Mutations in a minibinder against a PIN family toxin

The binder covers a mostly helical surface of its target, a putative bacterial toxin-antitoxin system toxin component of the PIN family. This surface mixes aromatic and aliphatic side chains with acidic and basic ones, and it includes a short stretch of loop.

Target sequence: MKVVLDSNIYIAAFSSRGLCSSLFELCLDSTTILISEHIISEVSKNLIKKIKLPADKTNDIIIYLREQCIVKGYKKLSEKVCRDADDDNILALACDNRADYIITGDKDLLVLKKFDLIPIIDPREFWIIIKSKEGNSKNTMN

Starting binder, 64 residues: QKEVTDEEFFAAEAKLFEILEERGMSEAELEAFLEENFPGDNAQHQMDRRIYVRLWRAYLMIYQ

Predicted complex (target, then binder):
Amino acid sequence: MKVVLDSNIYIAAFSSRGLCSSLFELCLDSTTILISEHIISEVSKNLIKKIKLPADKTNDIIIYLREQCIVKGYKKLSEKVCRDADDDNILALACDNRADYIITGDKDLLVLKKFDLIPIIDPREFWIIIKSKEGNSKNTMN
Amino acid sequence: QKEVTDEEFFAAEAKLFEILEERGMSEAELEAFLEENFPGDNAQHQMDRRIYVRLWRAYLMIYQ
């Protein structure tokens, strides 16, 4: 199973404790996380500027992301879909690399419900899906 | 074996990070913590143990 997490999921995962940090590690355990250079850049910028992490800690996090996730390129969407170009980059990454899920808290993405048959769901919903699937180990995807 | 609720999962996670921040945690201490909170062999407990091992390892890598 291949998943795309938006930039804010990573930022929350490394700036606080709770759902996003546990979800990120659950995704590393049970899925393949696809990440782009654009997402890495956004995470780095926001950890430094908004969260105020020291640059050395931010760099350690970026090294960890590159080691644990699969860095992928993608073709840009042929048409604008979202008002925010960063959201279109998330969609393009997922579509071009055939992700199974897009996980985001962004309401502008969530309102689409799916893109190119790829479900767009919030972190709590995905946590429930993965925990239920792994808990049963059988016949959960029918 | 008793299933772990999401509330119990995140309450135990808060305790894990409290210990890590105060004094750190060895691998042996982590195993004792996991046995206390996730003692069963069922799939849910095994998954929760793996998540916690990953949280612990990531903390040491990033914040040590």
């Amino acid at each position: 199973m291949k998943v795309v997490l938006d930039s804010n999921i990573y930022i929350a995962a490394f700036s606080s404790r709770g759902l996003c940090s546990s979800l990120f590690e659950l995704c590393l355990d049970s899925t393949t996380i696809l990440i782009s250079e654009h997402i890495i850049s956004e995470v780095s910028k926001n950890l430094i500027k908004k969260i105020k992490l020291p640059a050395d800690k931010t760099n350690d996090i970026i090294i960890y992301l590159r080691e644990q996730c699969i860095v992928k390129g993608y073709k840009k969407l042929s048409e604008k879909v979202c008002r925010d170009a960063d959201d279109d980059n998330i969609l393009a990454l997922a579509c071009d690399n055939r992700a199974d899920y897009i996980i985001t808290g962004d309401k502008d993405l969530l309102v689409l419900k799916k893109f190119d048959l790829i479900p767009i769901i919030d972190p709590r919903e995905f946590w429930i899906i993965i925990k239920s699937k792994e808990g049963n180990s059988k016949n959960t995807m029918n | 074996q008793k299933e772990v609720t999401d509330e119990e999962f995140f309450a135990a996670e808060a305790k894990l990070f409290e210990i890590l921040e105060e004094r750190g945690m060895s691998e042996a201490e982590l195993e004792a913590f996991l046995e206390e909170n996730f003692p069963g062999d069922n799939a849910q407990h095994q998954m929760d143990r793996r998540i916690y091992v990953r949280l612990w390892r990531a903390y040491l890598m990033i914040y040590q």

The binder meets the target through its first and third helices. Helix 1 lies against the target's Arg17 to Ser22 and Trp127, while helix 3 runs from the target's Lys131 past Leu26, Glu25 and Asp29 to Tyr64. All structures and binding effects here are computed, and none has been tested by experiment. Every mutation is in the binder and is made on the best design so far.

Mutant 1 combines p.Arg50Leu and p.Leu55Lys in helix 3. Arg50 forms a salt bridge with target Asp29, and Leu55 rests against target Ser21 and Glu25. Per the model, binding moves sharply downward from the starting design. No reliable pose emerges. Losing the charge pair or burying a lysine could each be costly, and the two effects cannot be separated. The starting design stays.

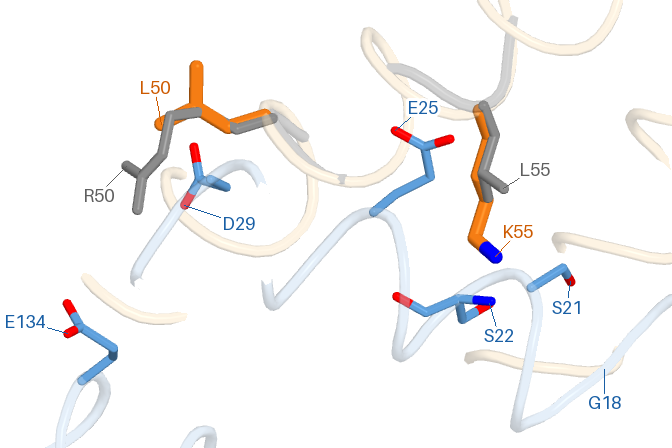
The p.Arg50Leu and p.Leu55Lys sites, overlaid on the earlier pose near target Ser21, Glu25 and Asp29, with old side chains gray, new ones orange and target residues blue. Here and below, any dashes link polar atoms that lie close in one sampled model; a bond that most other predictions lack is treated as absent in the text.

Mutant 2 carries p.Met47Leu. In helix 3, Met47 sits against target Leu26, Lys131 and Glu134. For binding to the target, the mutation is predicted to be beneficial. Leucine keeps the same partners, although binder Ile51 loses touch with target Ser22. A less flexible hydrophobic side chain may fill this spot at a smaller entropic cost. This becomes the best design so far.

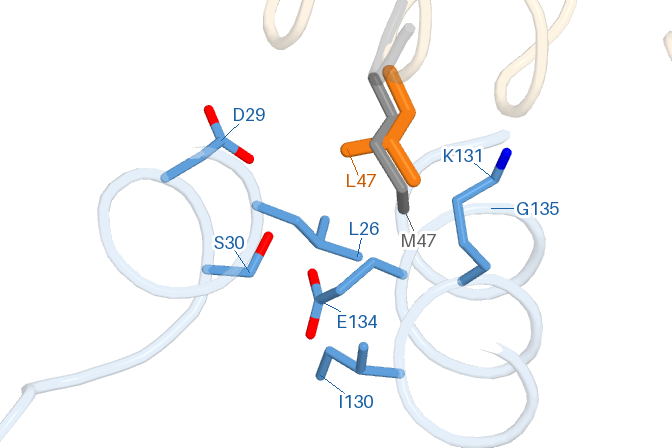
The p.Met47Leu site with target Leu26, Lys131 and Glu134.

Mutant 3 carries p.Gln44Ile, at a helix 3 residue that only grazes target Gly135. Predicted affinity goes down steeply, and the model cannot place the binder with confidence. So slight a contact does not explain the loss, though a beta-branched residue may suit the helix less well. Gln44 is kept.

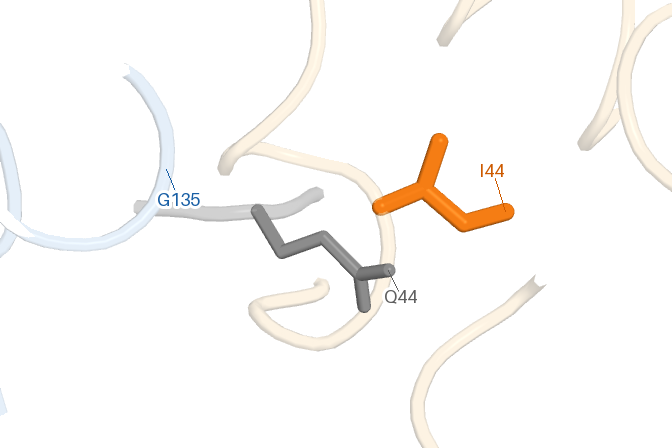
An overlay of p.Gln44Ile on the earlier pose, beside target Gly135.

Mutant 4 combines p.Leu47Lys and p.Arg54Tyr. Leu47 contacts target Leu26, Lys131 and Glu134. Arg54, in the middle of helix 3, lies along target Glu25, Leu28 and Asp29, with a salt bridge to Glu25 and a hydrogen bond to Gln68. Modeled binding is much weaker, with no dependable pose. The pair puts a charge into a hydrophobic contact and takes one away from an acidic patch, and either might be responsible. Neither is retained.

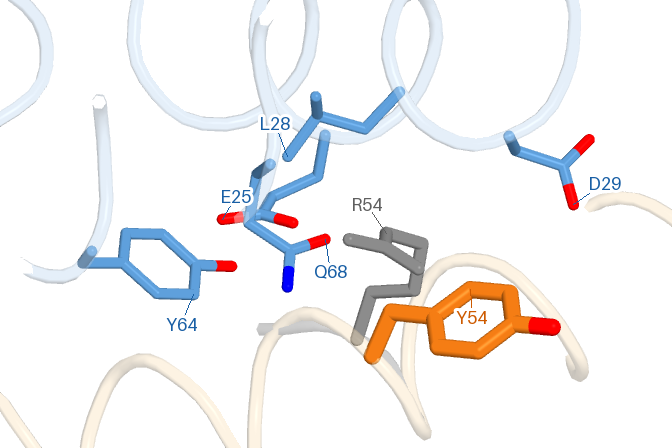
An overlay of p.Arg54Tyr on the earlier pose, with target Glu25, Leu28, Asp29 and Gln68.

Mutant 5 combines p.Ala43Ile and p.Gln46Glu in helix 3. Ala43 touches target Gly135 and Lys138, while Gln46 has no lasting partner. The mutant is predicted to underperform the best design so far by a wide margin. Its placement is uncertain. Isoleucine may crowd the target's C-terminal stretch, but the added negative charge could also matter. Both mutations are dropped.

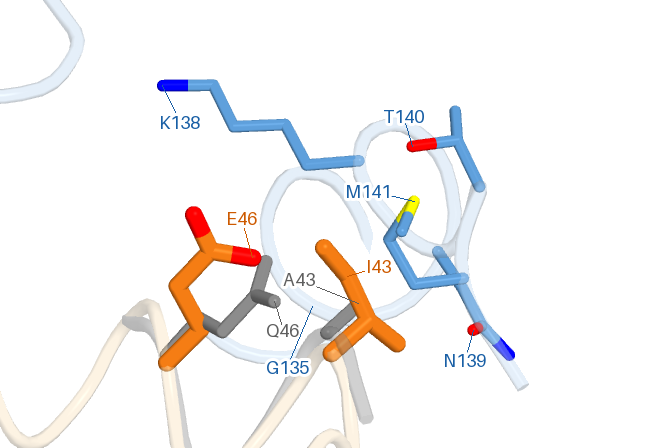
An overlay of p.Ala43Ile and p.Gln46Glu on the earlier pose, near target Gly135 and Lys138.

Mutant 6 combines p.Ala58Gly and p.Ile62Val late in helix 3. Ala58 leans on target Tyr64. Ile62 nestles among target Phe14, Ile61 and Tyr64, and its backbone hydrogen-bonds to target Lys57. In the model, binding moves far downward, and no convincing complex forms. Both mutations remove carbon from a hydrophobic contact, and glycine may also loosen the helix. They are discarded.

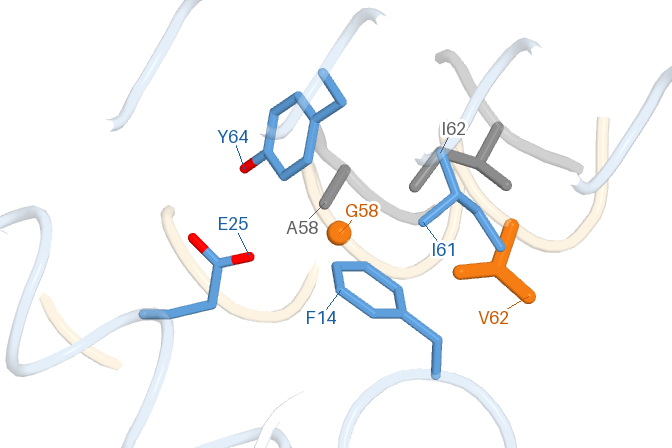
An overlay of p.Ala58Gly and p.Ile62Val on the earlier pose, with target Phe14, Ile61 and Tyr64.

Mutant 7 carries p.Arg54Trp alone, replacing the arginine that pairs with target Glu25 and reaches Leu28, Asp29 and Gln68. The mutation is computed to be very harmful to binding, and the pose is unresolved. Like the tyrosine in mutant 4, tryptophan is bulky and uncharged, which suggests that this acidic patch prefers a flexible, positive side chain. Arg54 stays.

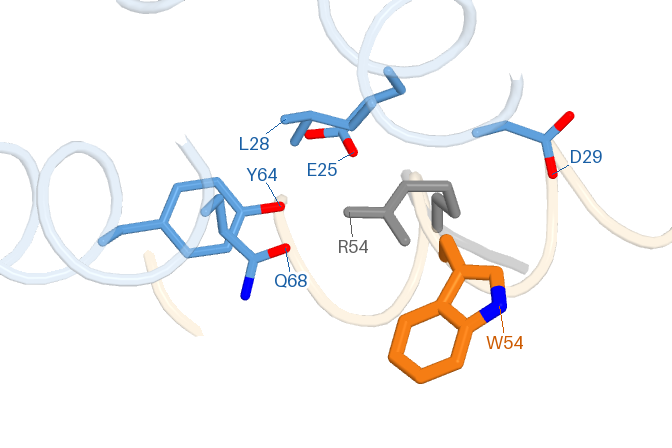
An overlay of p.Arg54Trp on the earlier pose, with target Glu25, Asp29 and Gln68.

Mutant 8 combines p.Asp6Gly and p.Gln46Phe. Early in helix 1, Asp6 hydrogen-bonds to target Trp127, whereas Gln46 makes no persistent contact. Predicted affinity falls a long way, with no trustworthy pose. Glycine gives up the side chain that can accept that bond, and phenylalanine may leave a hydrophobic ring exposed. Their shares are unknown, and neither is kept.

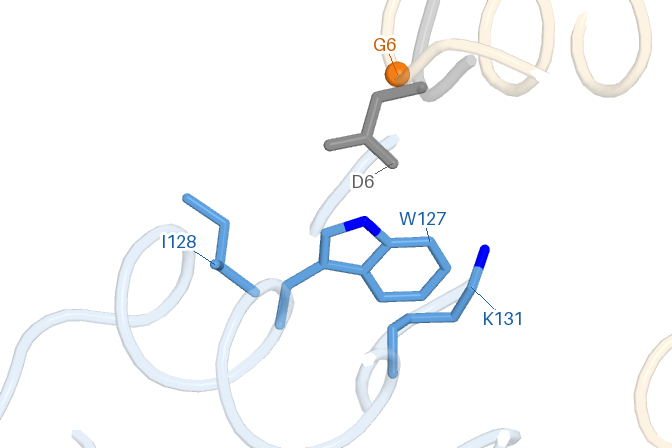
An overlay of p.Asp6Gly on the earlier pose, near target Trp127 and Lys131.

Mutant 9 combines p.Asp6Asn and p.Glu21Val in helix 1. Asp6 bonds to target Trp127, and Glu21 forms a salt bridge with target Arg17. Binding is expected to be much weaker, and the model settles on no clear arrangement. Asparagine can still accept a hydrogen bond, so the loss of negative charge near basic target residues, at either site, is a plausible cause. Both are set aside.

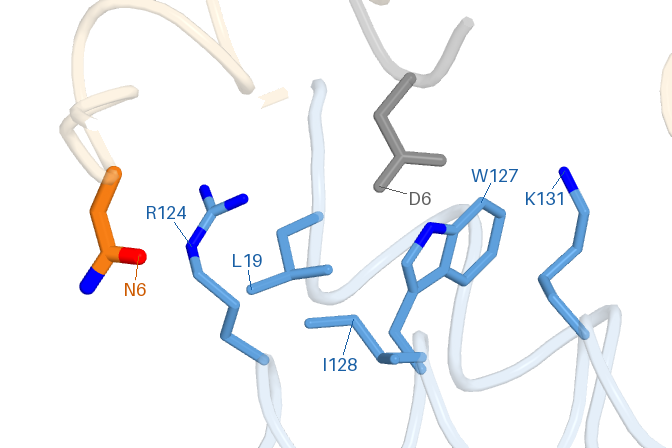
An overlay of p.Asp6Asn on the earlier pose, near target Arg124, Trp127 and Lys131.

Mutant 10 carries p.Asp41Thr, in the loop before helix 3, where the aspartate has no regular contact with the target. Its modeled binding falls far short of the best design so far, without a reliable pose. The contacts offer no explanation, though aspartate might help shape the turn into the helix. Asp41 remains.

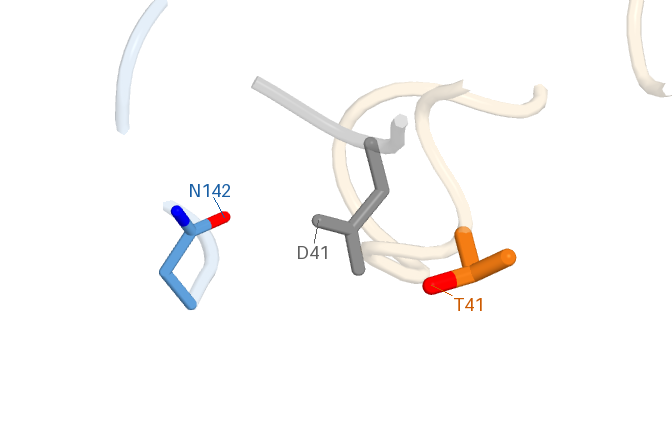
An overlay of p.Asp41Thr on the earlier pose, with target Asn142.

Mutant 11 carries p.Leu55Tyr, replacing the helix 3 leucine that rests on target Ser21 and Glu25. Per the model, binding moves strongly downward. Tyrosine still touches Ser21 but no longer Glu25, and binder Ala43 parts from target Gly135. The site probably fits a compact aliphatic side chain better than a ring, or than the long lysine in mutant 1. Leu55 is kept.

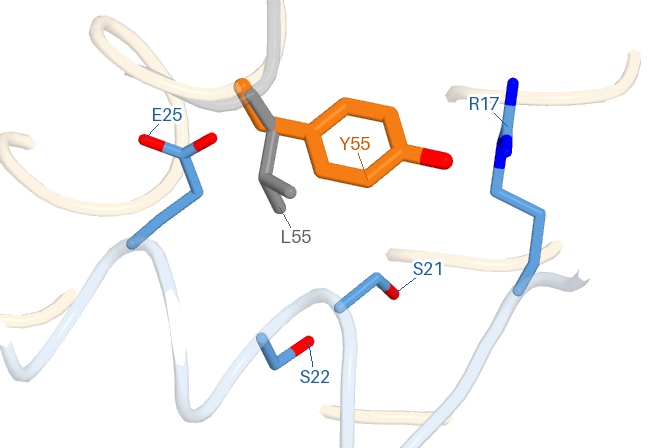
The p.Leu55Tyr site with target Ser21, Ser22 and Glu25.

Mutant 12 combines p.Phe9Gln and p.Arg50Tyr. Phe9 in helix 1 lies against target Ser22 and Trp127. Arg50 pairs with target Asp29, though it also sits near the like charge of target Lys138. Together, the mutations are predicted to harm binding severely, and the binder's position is uncertain. Any relief of repulsion seems outweighed by losing the aromatic contact, the salt bridge or both. Neither carries forward.

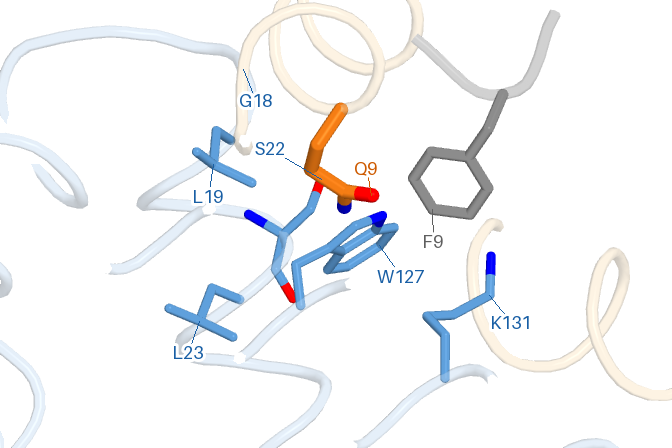
An overlay of p.Phe9Gln on the earlier pose, with target Leu19, Ser22 and Trp127.

Mutant 13 carries p.Tyr63Ile at the end of helix 3. Tyr63 hydrogen-bonds to the backbone of target Phe14 and lies against target Lys57. Predicted affinity goes down greatly. Isoleucine only brushes target Arg17, and the binder shifts: Glu13 loses its bond to the backbone of target Gly18, and Ala58 leaves target Tyr64. The tyrosine's reach and hydroxyl probably help hold this pose, and Tyr63 stays.

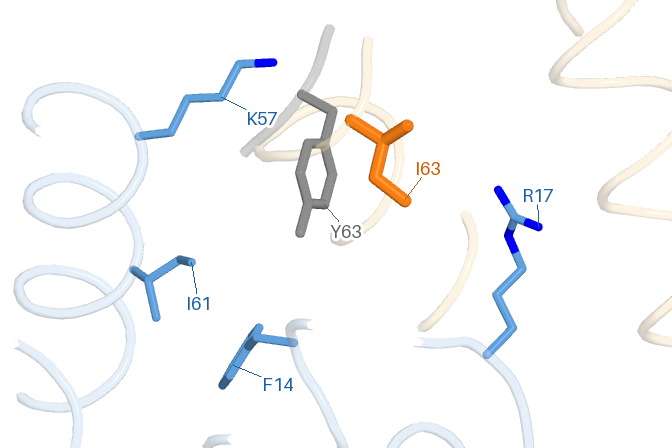
The p.Tyr63Ile site with target Phe14, Arg17 and Lys57.

Mutant 14 combines p.Glu13Gln and p.Phe17Tyr in helix 1. Glu13 hydrogen-bonds to target Ser21, Ser22 and the Gly18 backbone, and Phe17 lies against target Arg17. Modeled binding is stronger. Gln13 keeps those bonds and also presses against Gly18, while Tyr17 stays on Arg17. Binder Ile51 regains target Ser22, and Ala43 loses target Gly135. A neutral amide may be easier to bury than a carboxylate, but the tyrosine could equally contribute. The pair enters the best design so far.

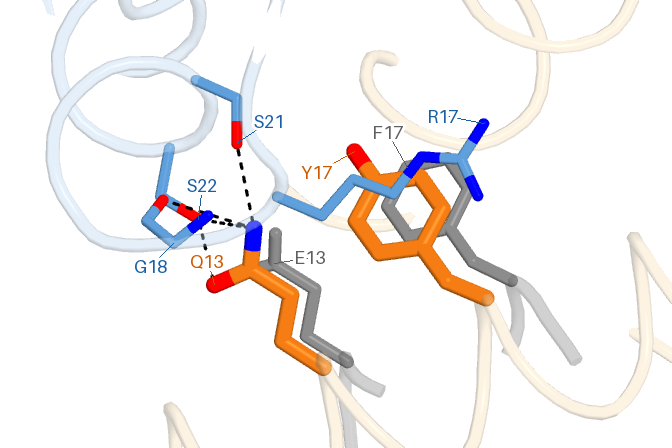
The p.Glu13Gln and p.Phe17Tyr sites with target Arg17, Gly18, Ser21 and Ser22.

Mutant 15 combines p.Phe9Leu and p.Ile62Lys. Phe9 contacts target Ser22 and Trp127, and Ile62 contacts target Phe14 and Ile61. The mutant is predicted to underperform the best design so far heavily, and no credible pose is found. A smaller partner for the tryptophan and a charge in a hydrophobic patch are both possible causes. Both mutations are dropped.

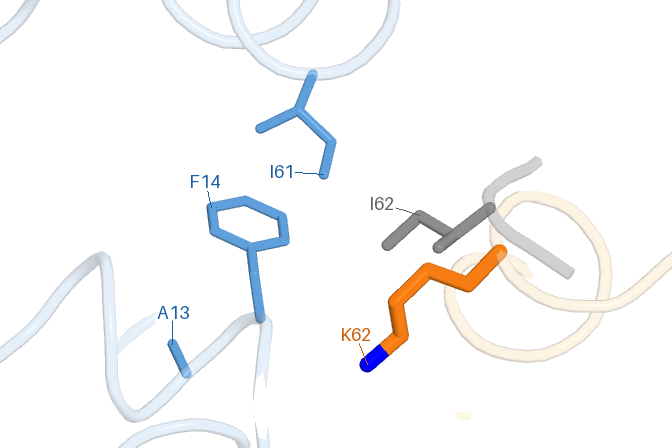
An overlay of p.Ile62Lys on the earlier pose, with target Ala13, Phe14 and Ile61.

Mutant 16 combines p.Glu21Asp and p.Glu36Arg. Glu21 lies along target Arg17 and forms a salt bridge with it, while Glu36 in helix 2 has no consistent target contact. According to the model, binding moves upward. Asp21 keeps the bridge without the side-on contact, Arg36 finds no steady partner, and binder Ala43 now touches target Lys138. The contacts do not clearly explain the gain, which might reflect a shorter acid or the altered overall charge. This is now the best design so far.

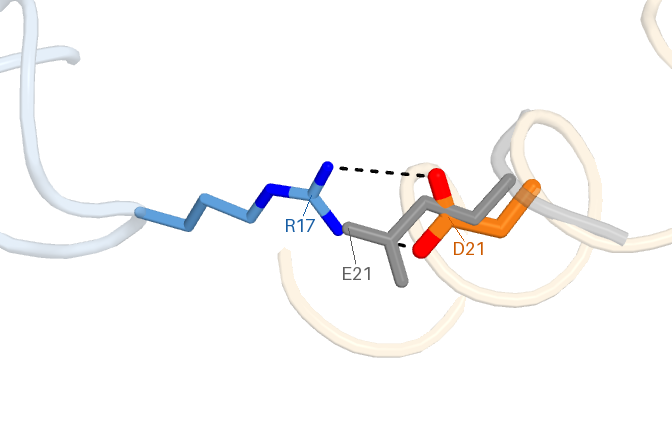
The p.Glu21Asp site with target Arg17.

Mutant 17 carries p.Glu18Asp, at a helix 1 position with no sustained target contact. For binding, the mutation is predicted to be essentially inconsequential. Aspartate likewise finds no partner, and binder Ala43 loses target Lys138. Swapping one acid for another away from the interface probably changes little. Glu18 is kept.

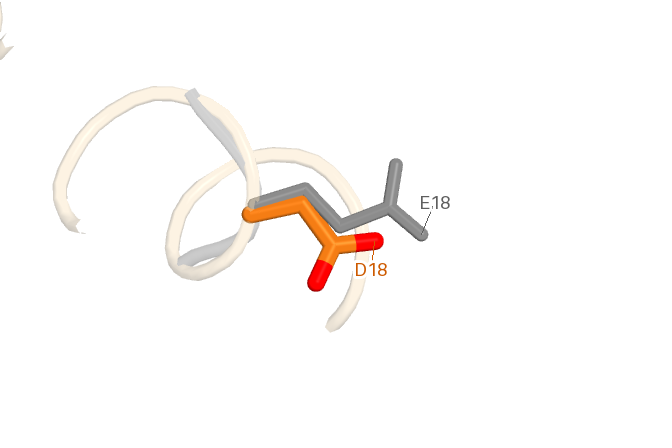
The p.Glu18Asp site, with no target residue close enough to be drawn.

The best design overall is mutant 16, which carries p.Glu13Gln, p.Phe17Tyr, p.Glu21Asp, p.Glu36Arg and p.Met47Leu. It is predicted to bind far better than the starting design, and its interface is modeled with confidence.

Final binder: QKEVTDEEFFAAQAKLYEILDERGMSEAELEAFLERNFPGDNAQHQLDRRIYVRLWRAYLMIYQ

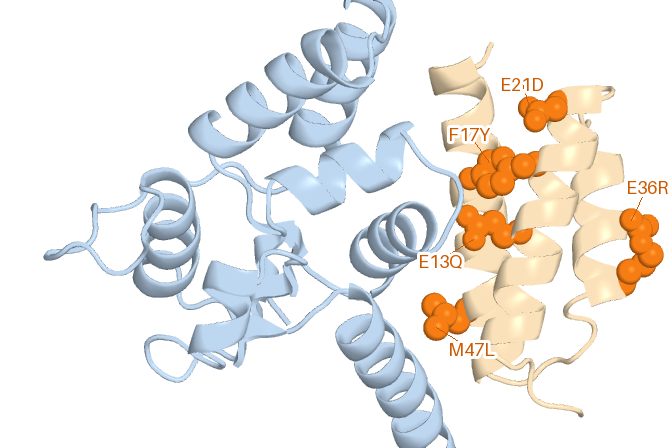
The whole final complex, with the target pale blue, the binder pale orange and side chains that differ from the start as orange spheres.

On helix 1, the predictions favor aromatic binder residues at 9 and 10 against target Trp127, with Asp6 bonding to the same tryptophan. They favor a hydrogen-bonding side chain at 13 for target Gly18, Ser21 and Ser22, and a ring at 17 and an acid at 21 for target Arg17. Gln13, Tyr17, Asp21 and Arg36 arrived in pairs, so none has individual credit.

On helix 3, they favor aliphatic binder residues: Leu47 and Ile51 on target Leu26, Leu55 on target Ser21 and Glu25, and Ile62 on target Phe14. Charges complement the target, with binder Arg54 facing Glu25, Arg50 facing Asp29 and Asp48 facing Lys131. Binder positions 10, 48 and 51 were never varied, so their roles rest on modeled contacts alone.

Single mutations argue against large rings at binder positions 54 and 55, isoleucine at 44 or 63, and threonine at 41, so even residues with little target contact can matter. Paired mutations caution, less directly, against lysine in hydrophobic contacts, smaller side chains at 9, 58 or 62, and removing the charges at 6, 21 or 50.